The target was a bacterial DUF5615 domain-containing protein, or possibly a single domain of it.

Target sequence: MAPRLLFDENLAARLVGLLQAGYPGSVHVRDAIGPAATDEQIWEYARASALVIVSKDEDVQRFSVWRGFPPKVIWIQLGNCSTDDVARLLRDTQTLIADFVVHPDAAFLPLRARGA

Starting nanobody, numbered sequentially along the chain: QVQLVESGGGVVQPGRSLRLSCAASGSTSSILTMGWYRQAPGKQRELVASINRDSSVTNYADSVKGRFTISRDNSKNTMYLQMNSLKPEDTAVYYCYAHELPAVIRGTMIVEDYWGQGTQVTVSS

Structure prediction before any mutation:
């Protein structure tokens, strides 16, 4: 079963469409909750909806440690990058992400470019 | 420790086929995912194909779907890339990669990657 992702505000809403094939049922926080969603709202929505949070914000690691899982969290460590770069990373690491989602002890996955 | 050695690269005319091999040695029992990346001059390294341990999940770049087939033979610790209908735009150095069973330390998933040295594929008329 492909994981369902919740894209944080620091990622483009068009990722939902770009990643439909590999991650059907994913949603952007603006569409799921609305503009200006608080961290608390995002966390509770992801927990209740069985979504994996995806964010570029480095503070997401601290929140993952503080709150635990569910929800699980993926941190995109690409720095300055396009939305297409993020989509490519998520497609390229699809098998790793699948392993992460089902792992009983893993809460947090930092993702970097492969082969850079 | 895992070592990866690619073979099977070469120079071919458009429309022809090549088969790349990647032999893994060392502590290979921990390898989960294997795959191929390629890098053309002046371009970013890109994923070509990947395959999980039991071959039940494969992933292909859109540019190679229908033309390339990844496979692995765990009894020989070898992965293959069958490349059919080759085009000049397939010209690149092809790299084998592998990653191990991820470790989880204090809730964070950590992945160890291995890379081969690469094999040149050149498609020219």
């Amino acid at each position: 079963m492909a994981p369902r992702l919740l894209f944080d505000e620091n990622l483009a809403a068009r990722l939902v469409g770009l990643l439909q094939a590999g991650y059907p049922g994913s949603v952007h926080v603006r569409d799921a909750i609305g503009p200006a969603a608080t961290d608390e709202q995002i966390w509770e929505y992801a927990r209740a909806s069985a979504l994996v949070i995806v964010s570029k914000d480095e503070d997401v690691q601290r929140f993952s440690v503080w709150r635990g899982f569910p929800p699980k969290v993926i941190w995109i460590q690409l720095g300055n990058c396009s939305t297409d770069d993020v989509a490519r990373l998520l497609r390229d690491t699809q098998t790793l992400i699948a392993d992460f989602v089902v792992h009983p002890d893993a809460a947090f996955l930092p993702l970097r470019a492969r082969g850079a | 420790q895992v070592q990866l050695v690619e073979s099977g690269g070469g120079v071919v005319q458009p429309g022809r086929s090549l088969r790349l091999s990647c032999a893994a040695s060392g502590s290979t029992s921990s390898i989960l995912t294997m795959g191929w990346y390629r890098q053309a001059p002046g371009k970013q390294r890109e994923l070509v194909a990947s395959i999980n341990r039991d071959s039940s999940v494969t992933n292909y770049a859109d540019s190679v779907k229908g033309r390339f087939t990844i496979s692995r033979d765990n009894s020989k610790n070898t992965m293959y890339l069958q490349m059919n209908s080759l085009k000049p735009e397939d010209t690149a150095v092809y790299y084998c990669y592998a990653h191990e069973l991820p470790a989880v330390i204090r809730g964070t998933m950590i992945v160890e990657d291995y890379w081969g040295q690469g094999t040149q594929v050149t498609v020219s008329s």

All structures and outcomes described here were computed, and none has been tested experimentally.

The first design, V104S in CDR3, ranked far better than the starting nanobody. The starting sequence could not be placed on the target with confidence, whereas this one settled into a pose with S104 just grazing the target's loop residues D105 and A106. A small polar side chain may suit that spot beside an aspartate better than valine, although such slight contact hardly explained so large a gain. This design became the parent.

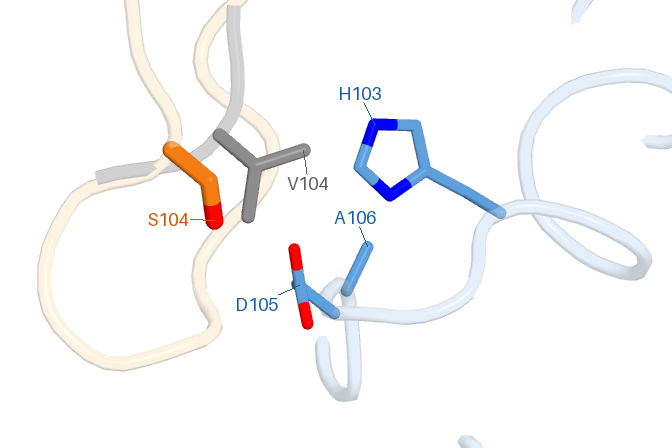
V104S beside target H103, D105 and A106, with the old side chain in gray, the new one in orange and target residues in blue. Each close-up shows one of several predicted models, with close polar atoms joined by dashes; the text follows the consensus of the predictions, so the two can differ.

Pairing N59Q in CDR2 with T108Y in CDR3 was predicted to impair binding. Glutamine preserved the asparagine's hydrogen bond to the backbone of target R91. Threonine had rested against F108 and P110 on a target strand; tyrosine kept F108 but exchanged P110 for Q61, and the binder's M109 lost contact with target H103. The large ring may have disturbed the fit along the strand, but the two swaps were not separated. The parent was kept.

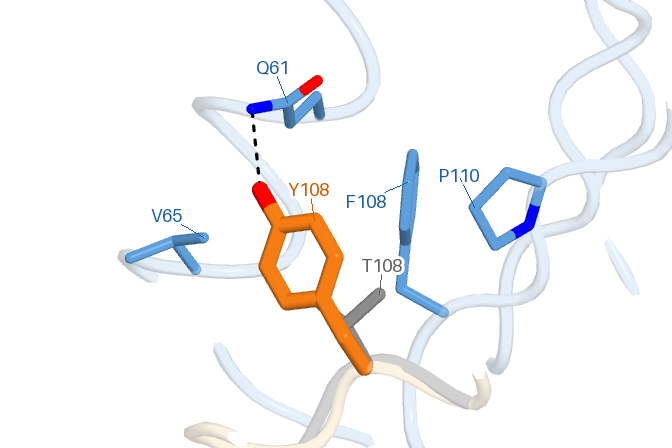
T108Y with target Q61, V65, F108 and P110.

The CDR2 swap V57Y also ranked worse. Valine had touched A98 on a target helix. Tyrosine retained that contact and reached the target's N-terminal M1 and A2, hydrogen bonding to their backbone, while the binder's N52 lost its own contact with A98. Reaching a chain end, which is often mobile, may have been poor compensation for a looser fit against the helix.

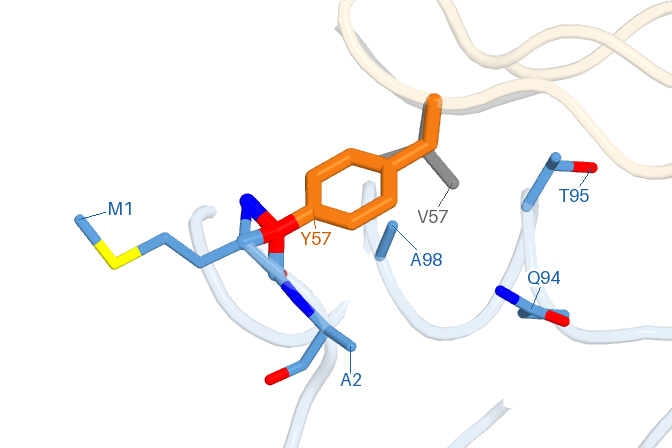
V57Y with target M1, A2, Q94, T95 and A98.

Binding was likewise predicted to suffer from M109V in CDR3. Methionine had lain among target F100, H103, A106 and L109, with its backbone hydrogen bonded to that of target F108. Valine kept all of this except H103. Although binder N52 gained contact with target D99, and binder V57 with target Q94, the result suggested that this largely hydrophobic site was better filled by a long, flexible side chain than by a short, branched one.

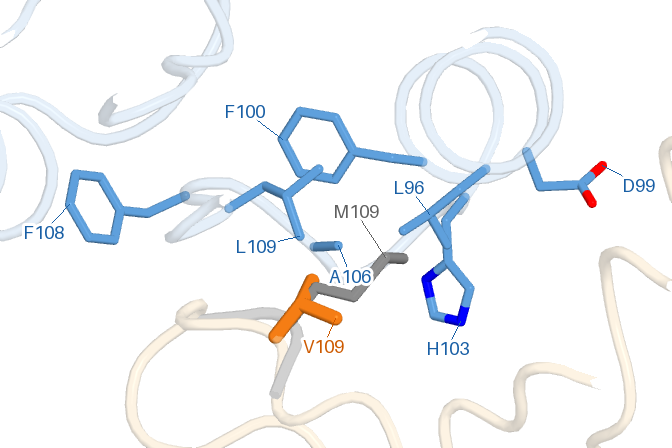
M109V with target F100, H103, A106, F108 and L109.

A design combining T33H in CDR1 with N52F in CDR2 ranked far worse and could no longer be docked with confidence. In the parent, T33 had lain against target T95 and L96, forming hydrogen bonds to T95 and, through its backbone, to D99. N52 had touched target T95 and A98 and hydrogen bonded to D99. Rings probably crowded this close, polar contact with the helix, though either swap could have been responsible.

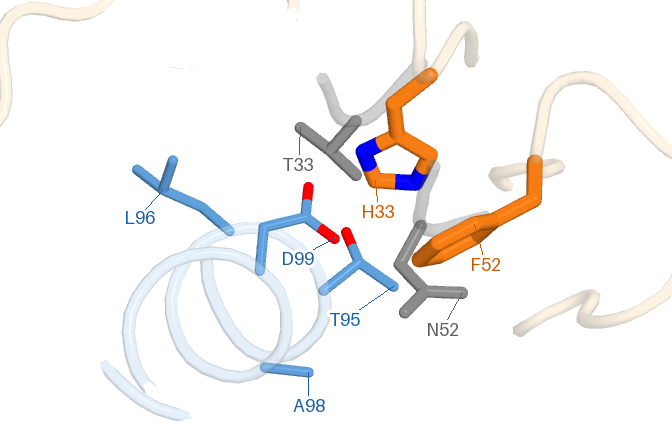
T33H and N52F with target T95, L96, A98 and D99.

N52S, together with P102A in CDR3, was predicted to improve binding. Serine gave up the asparagine's hydrogen bond to target D99 and only brushed T95, A98 and D99. The binder's T33, however, gained hydrogen bonds to the backbone of target T95 and L96 and to D99. Neither proline nor alanine at 102 made lasting contact with the target. A smaller residue at 52 may have let the helix sit closer, or removing proline may have relaxed CDR3. Both swaps joined V104S in the new parent.

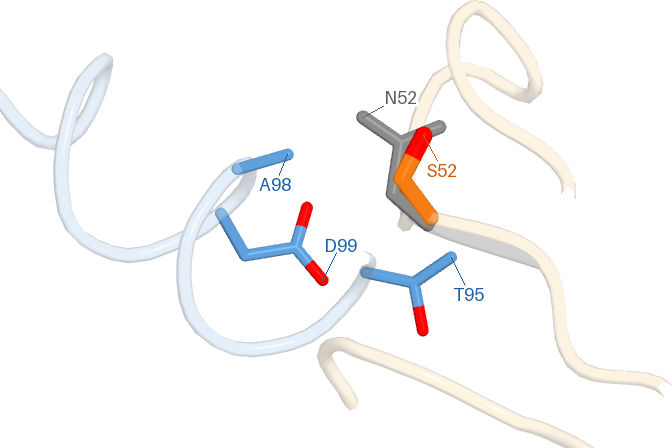
N52S with target T95, A98 and D99.

With S56G in CDR2 and D113G in CDR3, the design ranked worse than this parent. Position 56 had no stable target contact before or after, but glycine at 113 removed a salt bridge to target R114. The binder's T33 lost its recently gained hydrogen bonds, while its D54 and S55 made new contacts around target A98, D99 and V102. The lost charge pair and the added flexibility of two glycines were both plausible costs.

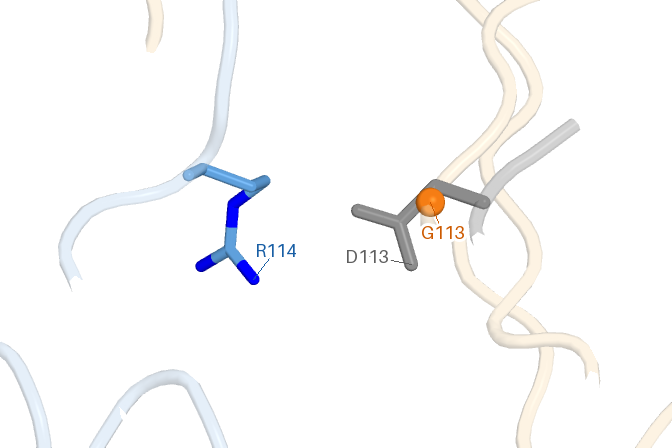
D113G with target R114.

S52Y, combined with L101Q in CDR3, was predicted to impair binding severely, and no reliable pose remained. Serine had sat lightly against target T95, A98 and D99, and leucine had touched target H103. This was the second design with an aromatic residue at 52 to lose its pose, which suggested too little room beside the helix, although each had carried another swap.

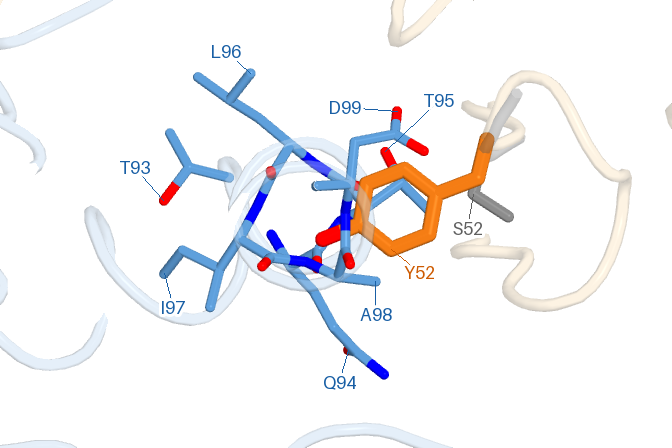
S52Y, laid onto the parent's pose, with target residues T93 to D99.

The conservative CDR3 pair M109I and V111L ranked worse. Like valine before it, isoleucine at 109 retained target F100, A106 and L109 and the backbone bond to F108, but fell short of H103. Leucine at 111 touched target L96 and R114 just as valine had, and the binder's T33 again lost its added hydrogen bonds. The repeated loss of H103 pointed toward the swap at 109 without proving it responsible.

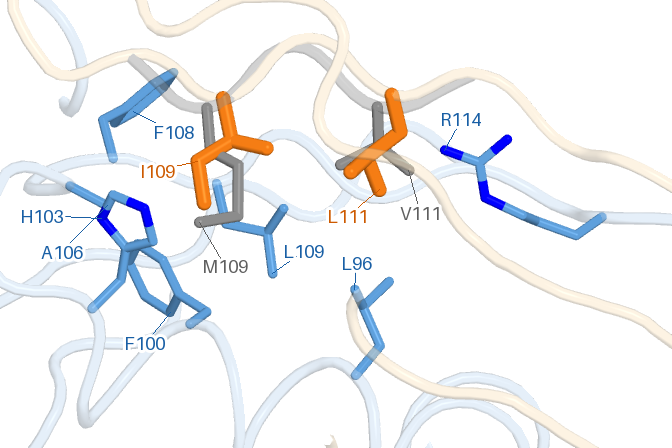
M109I and V111L with target L96, F100, H103, A106, L109 and R114.

A large loss of predicted binding followed V57I with M109D. Isoleucine at 57 kept target T95 and A98 but lost Q94. Aspartate at 109 remained against target A106 and hydrogen bonded to the backbone of A107, yet abandoned F100, H103, L109 and the backbone bond to F108. The binder's L101 picked up target F100, and its T33 lost the added hydrogen bonds. Placing a charge in a hydrophobic site was the likelier cause, since carboxylates are costly to strip of water.

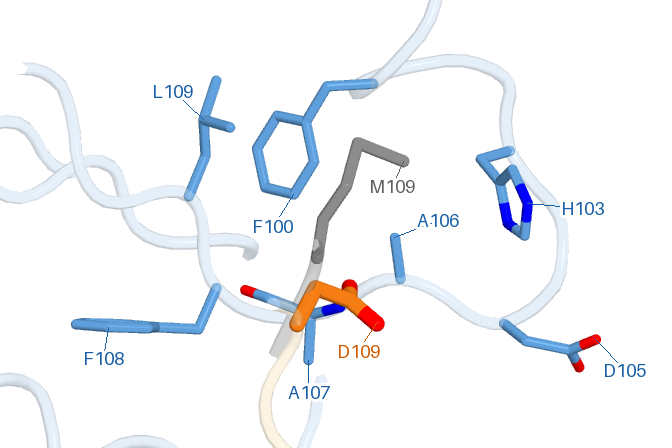
M109D with target F100, H103, A106, A107, F108 and L109.

S56R left the ranking essentially unchanged. Neither serine nor the much longer arginine engaged the target consistently, so the new positive charge apparently found no partner. The parent was retained.

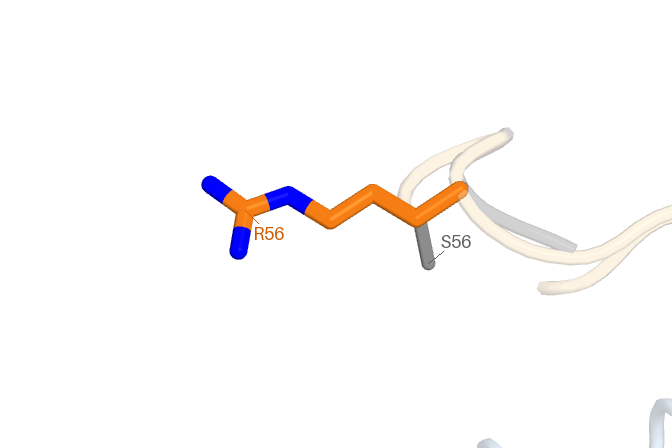
S56R, with no target residue close enough to be drawn.

V57L made no appreciable difference to predicted binding. Leucine preserved the valine's contacts with target Q94, T95 and A98 and added M1. As with tyrosine, reaching the target's N-terminus brought no benefit, though the smaller aliphatic side chain was accommodated.

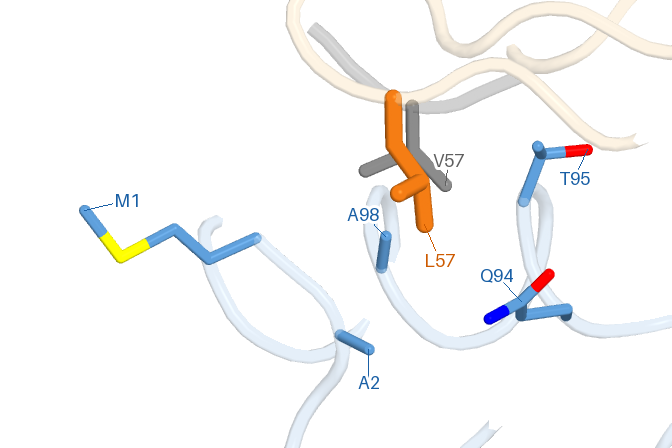
V57L with target M1, A2, Q94, T95 and A98.

The design carrying L101A ranked level with the parent. Alanine reduced the contact with target H103 to a glancing one, and the binder's framework residue R45 lost touch with target A116. Neither contact appeared to matter much. The result also made it less likely that losing leucine alone had undone the earlier S52Y and L101Q design, although glutamine could have brought its own penalty.

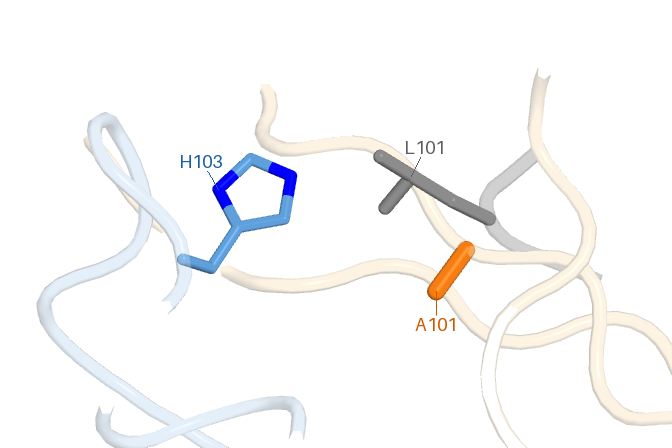
L101A with target H103.

For I51V in CDR2, predicted binding was again about the same. Both side chains only skimmed target T95, so removing one carbon changed little at the interface. The contact between binder R45 and target A116 disappeared once more without evident cost.

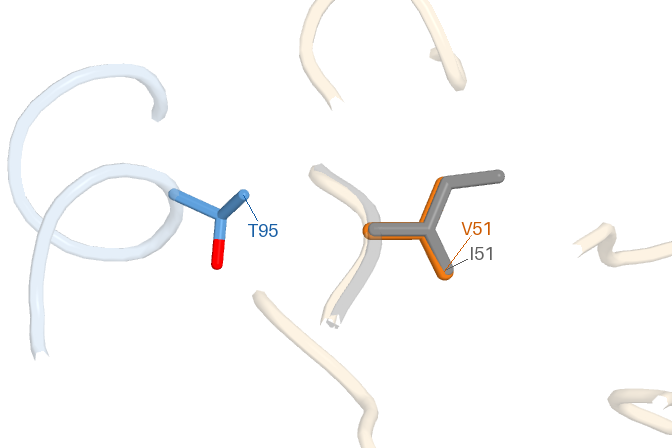
I51V with target T95.

T108I ranked neither better nor worse. Isoleucine held the threonine's contacts with target F108 and P110 and extended to Q61 and V65, while binder T33 lost a hydrogen bond to target D99 and binder R45 lost target A116. Unlike tyrosine, it stayed against P110, suggesting that a compact branched residue suited this position whether polar or not. The broader contact brought no net gain.

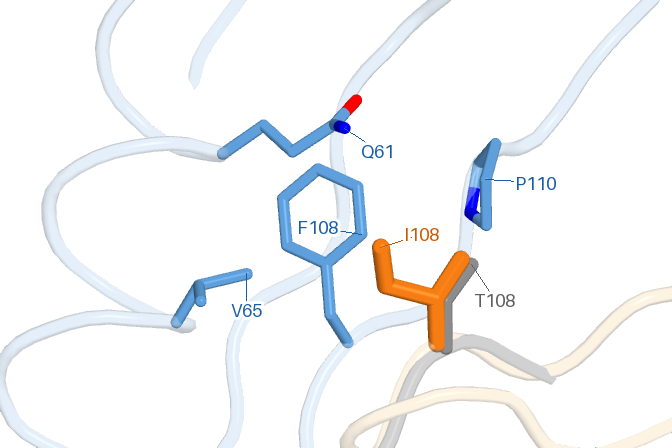
T108I with target Q61, V65, F108 and P110.

Together, V57A and D113G had little effect on predicted binding. Alanine lost target Q94 and made only faint contact with T95 and A98. Glycine again removed the salt bridge to target R114, although the binder's Y37 now touched that arginine, and its T33 lost the added hydrogen bonds. The salt bridge was thus dispensable in this setting, and its loss could not by itself account for the poorer ranking of S56G with D113G.

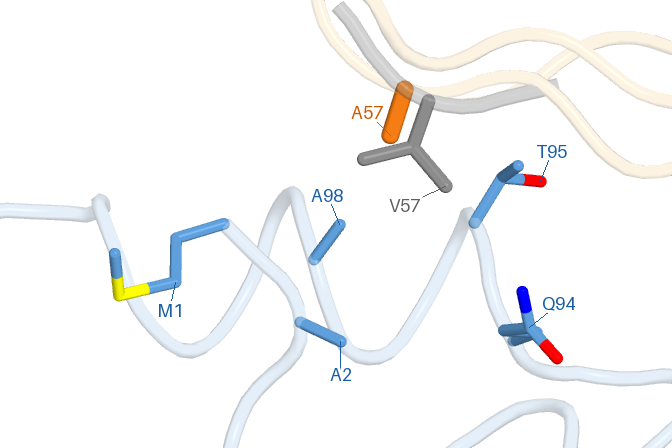
V57A with target M1, A2, Q94, T95 and A98.

The combination of T33I and V111I ranked far worse. Isoleucine at 33 lay against target T95, L96 and D99 but made none of the threonine's hydrogen bonds, and isoleucine at 111 kept target L96 while losing R114. Binder L32, R45 and L47 lost their contacts, and binder D54 came close to the like charge of target D99. New contacts from binder L101 and A103 did not compensate. Because threonine and isoleucine branch alike, the missing hydroxyl was an attractive explanation, but the swap at 111 may have contributed.

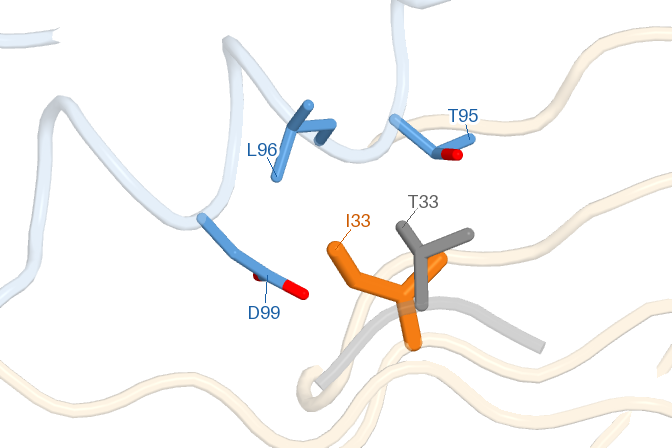
T33I with target T95, L96 and D99.

S52T ranked about the same as the parent. Threonine made fuller contact with target T95 and D99 than serine had, while the binder's T33 lost its added hydrogen bonds but kept its original ones. A small hydroxyl-bearing residue therefore seemed adequate at 52, and those added bonds were evidently not needed to hold the ranking.

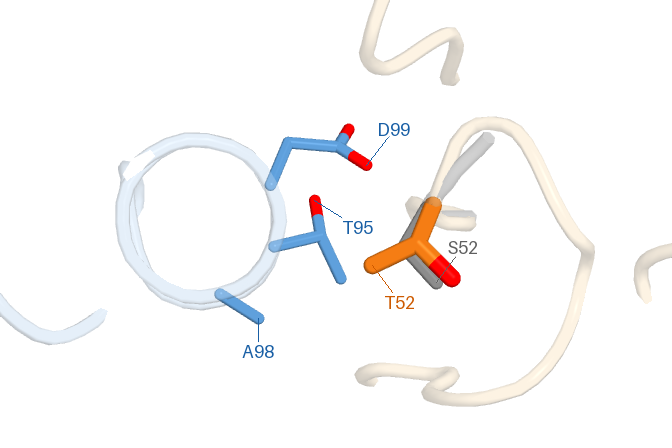
S52T with target T95, A98 and D99.

The best design overall was the parent carrying N52S, P102A and V104S, which ranked far better than the starting nanobody and had a confidently predicted interface.

Final sequence: QVQLVESGGGVVQPGRSLRLSCAASGSTSSILTMGWYRQAPGKQRELVASISRDSSVTNYADSVKGRFTISRDNSKNTMYLQMNSLKPEDTAVYYCYAHELAASIRGTMIVEDYWGQGTQVTVSS

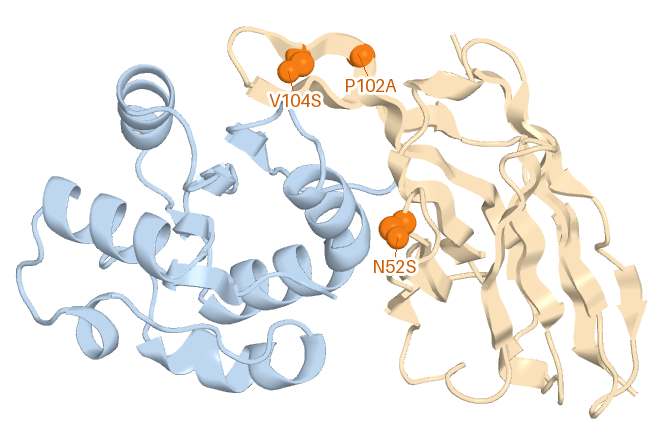
The final complex, with the target in pale blue, the binder in pale orange and the side chains that differ from the start as orange spheres.

Taken together, the predictions favored a binder that engaged two neighboring parts of this target. Against the helix from R91 to F100, they favored small polar side chains: threonine at binder position 33, hydrogen bonding to target T95 and D99, and serine or threonine at 52. Binder S50, R53 and N59 supplied further hydrogen bonds to this helix. Along the target's following loop and strand, they favored CDR3 backbone pairing through G107 and M109, with the long, unbranched methionine reaching target F100, H103, A106 and L109. Threonine or isoleucine suited binder position 108, and valine at 111 bridged target L96 and R114. Serine was strongly preferred to valine at 104, despite its slight contact.

The predictions were tolerant of modest aliphatic residues at binder positions 51, 57 and 101 and of arginine at 56, and the salt bridge from 113 was not always required. They disfavored valine at 109 and tyrosine at 57. On the less certain evidence of paired swaps, they also argued against isoleucine or aspartate at 109, aromatic rings at 52 or 108, and replacing the threonine at 33 with a larger residue. Additional contacts alone were no guarantee of better predicted binding.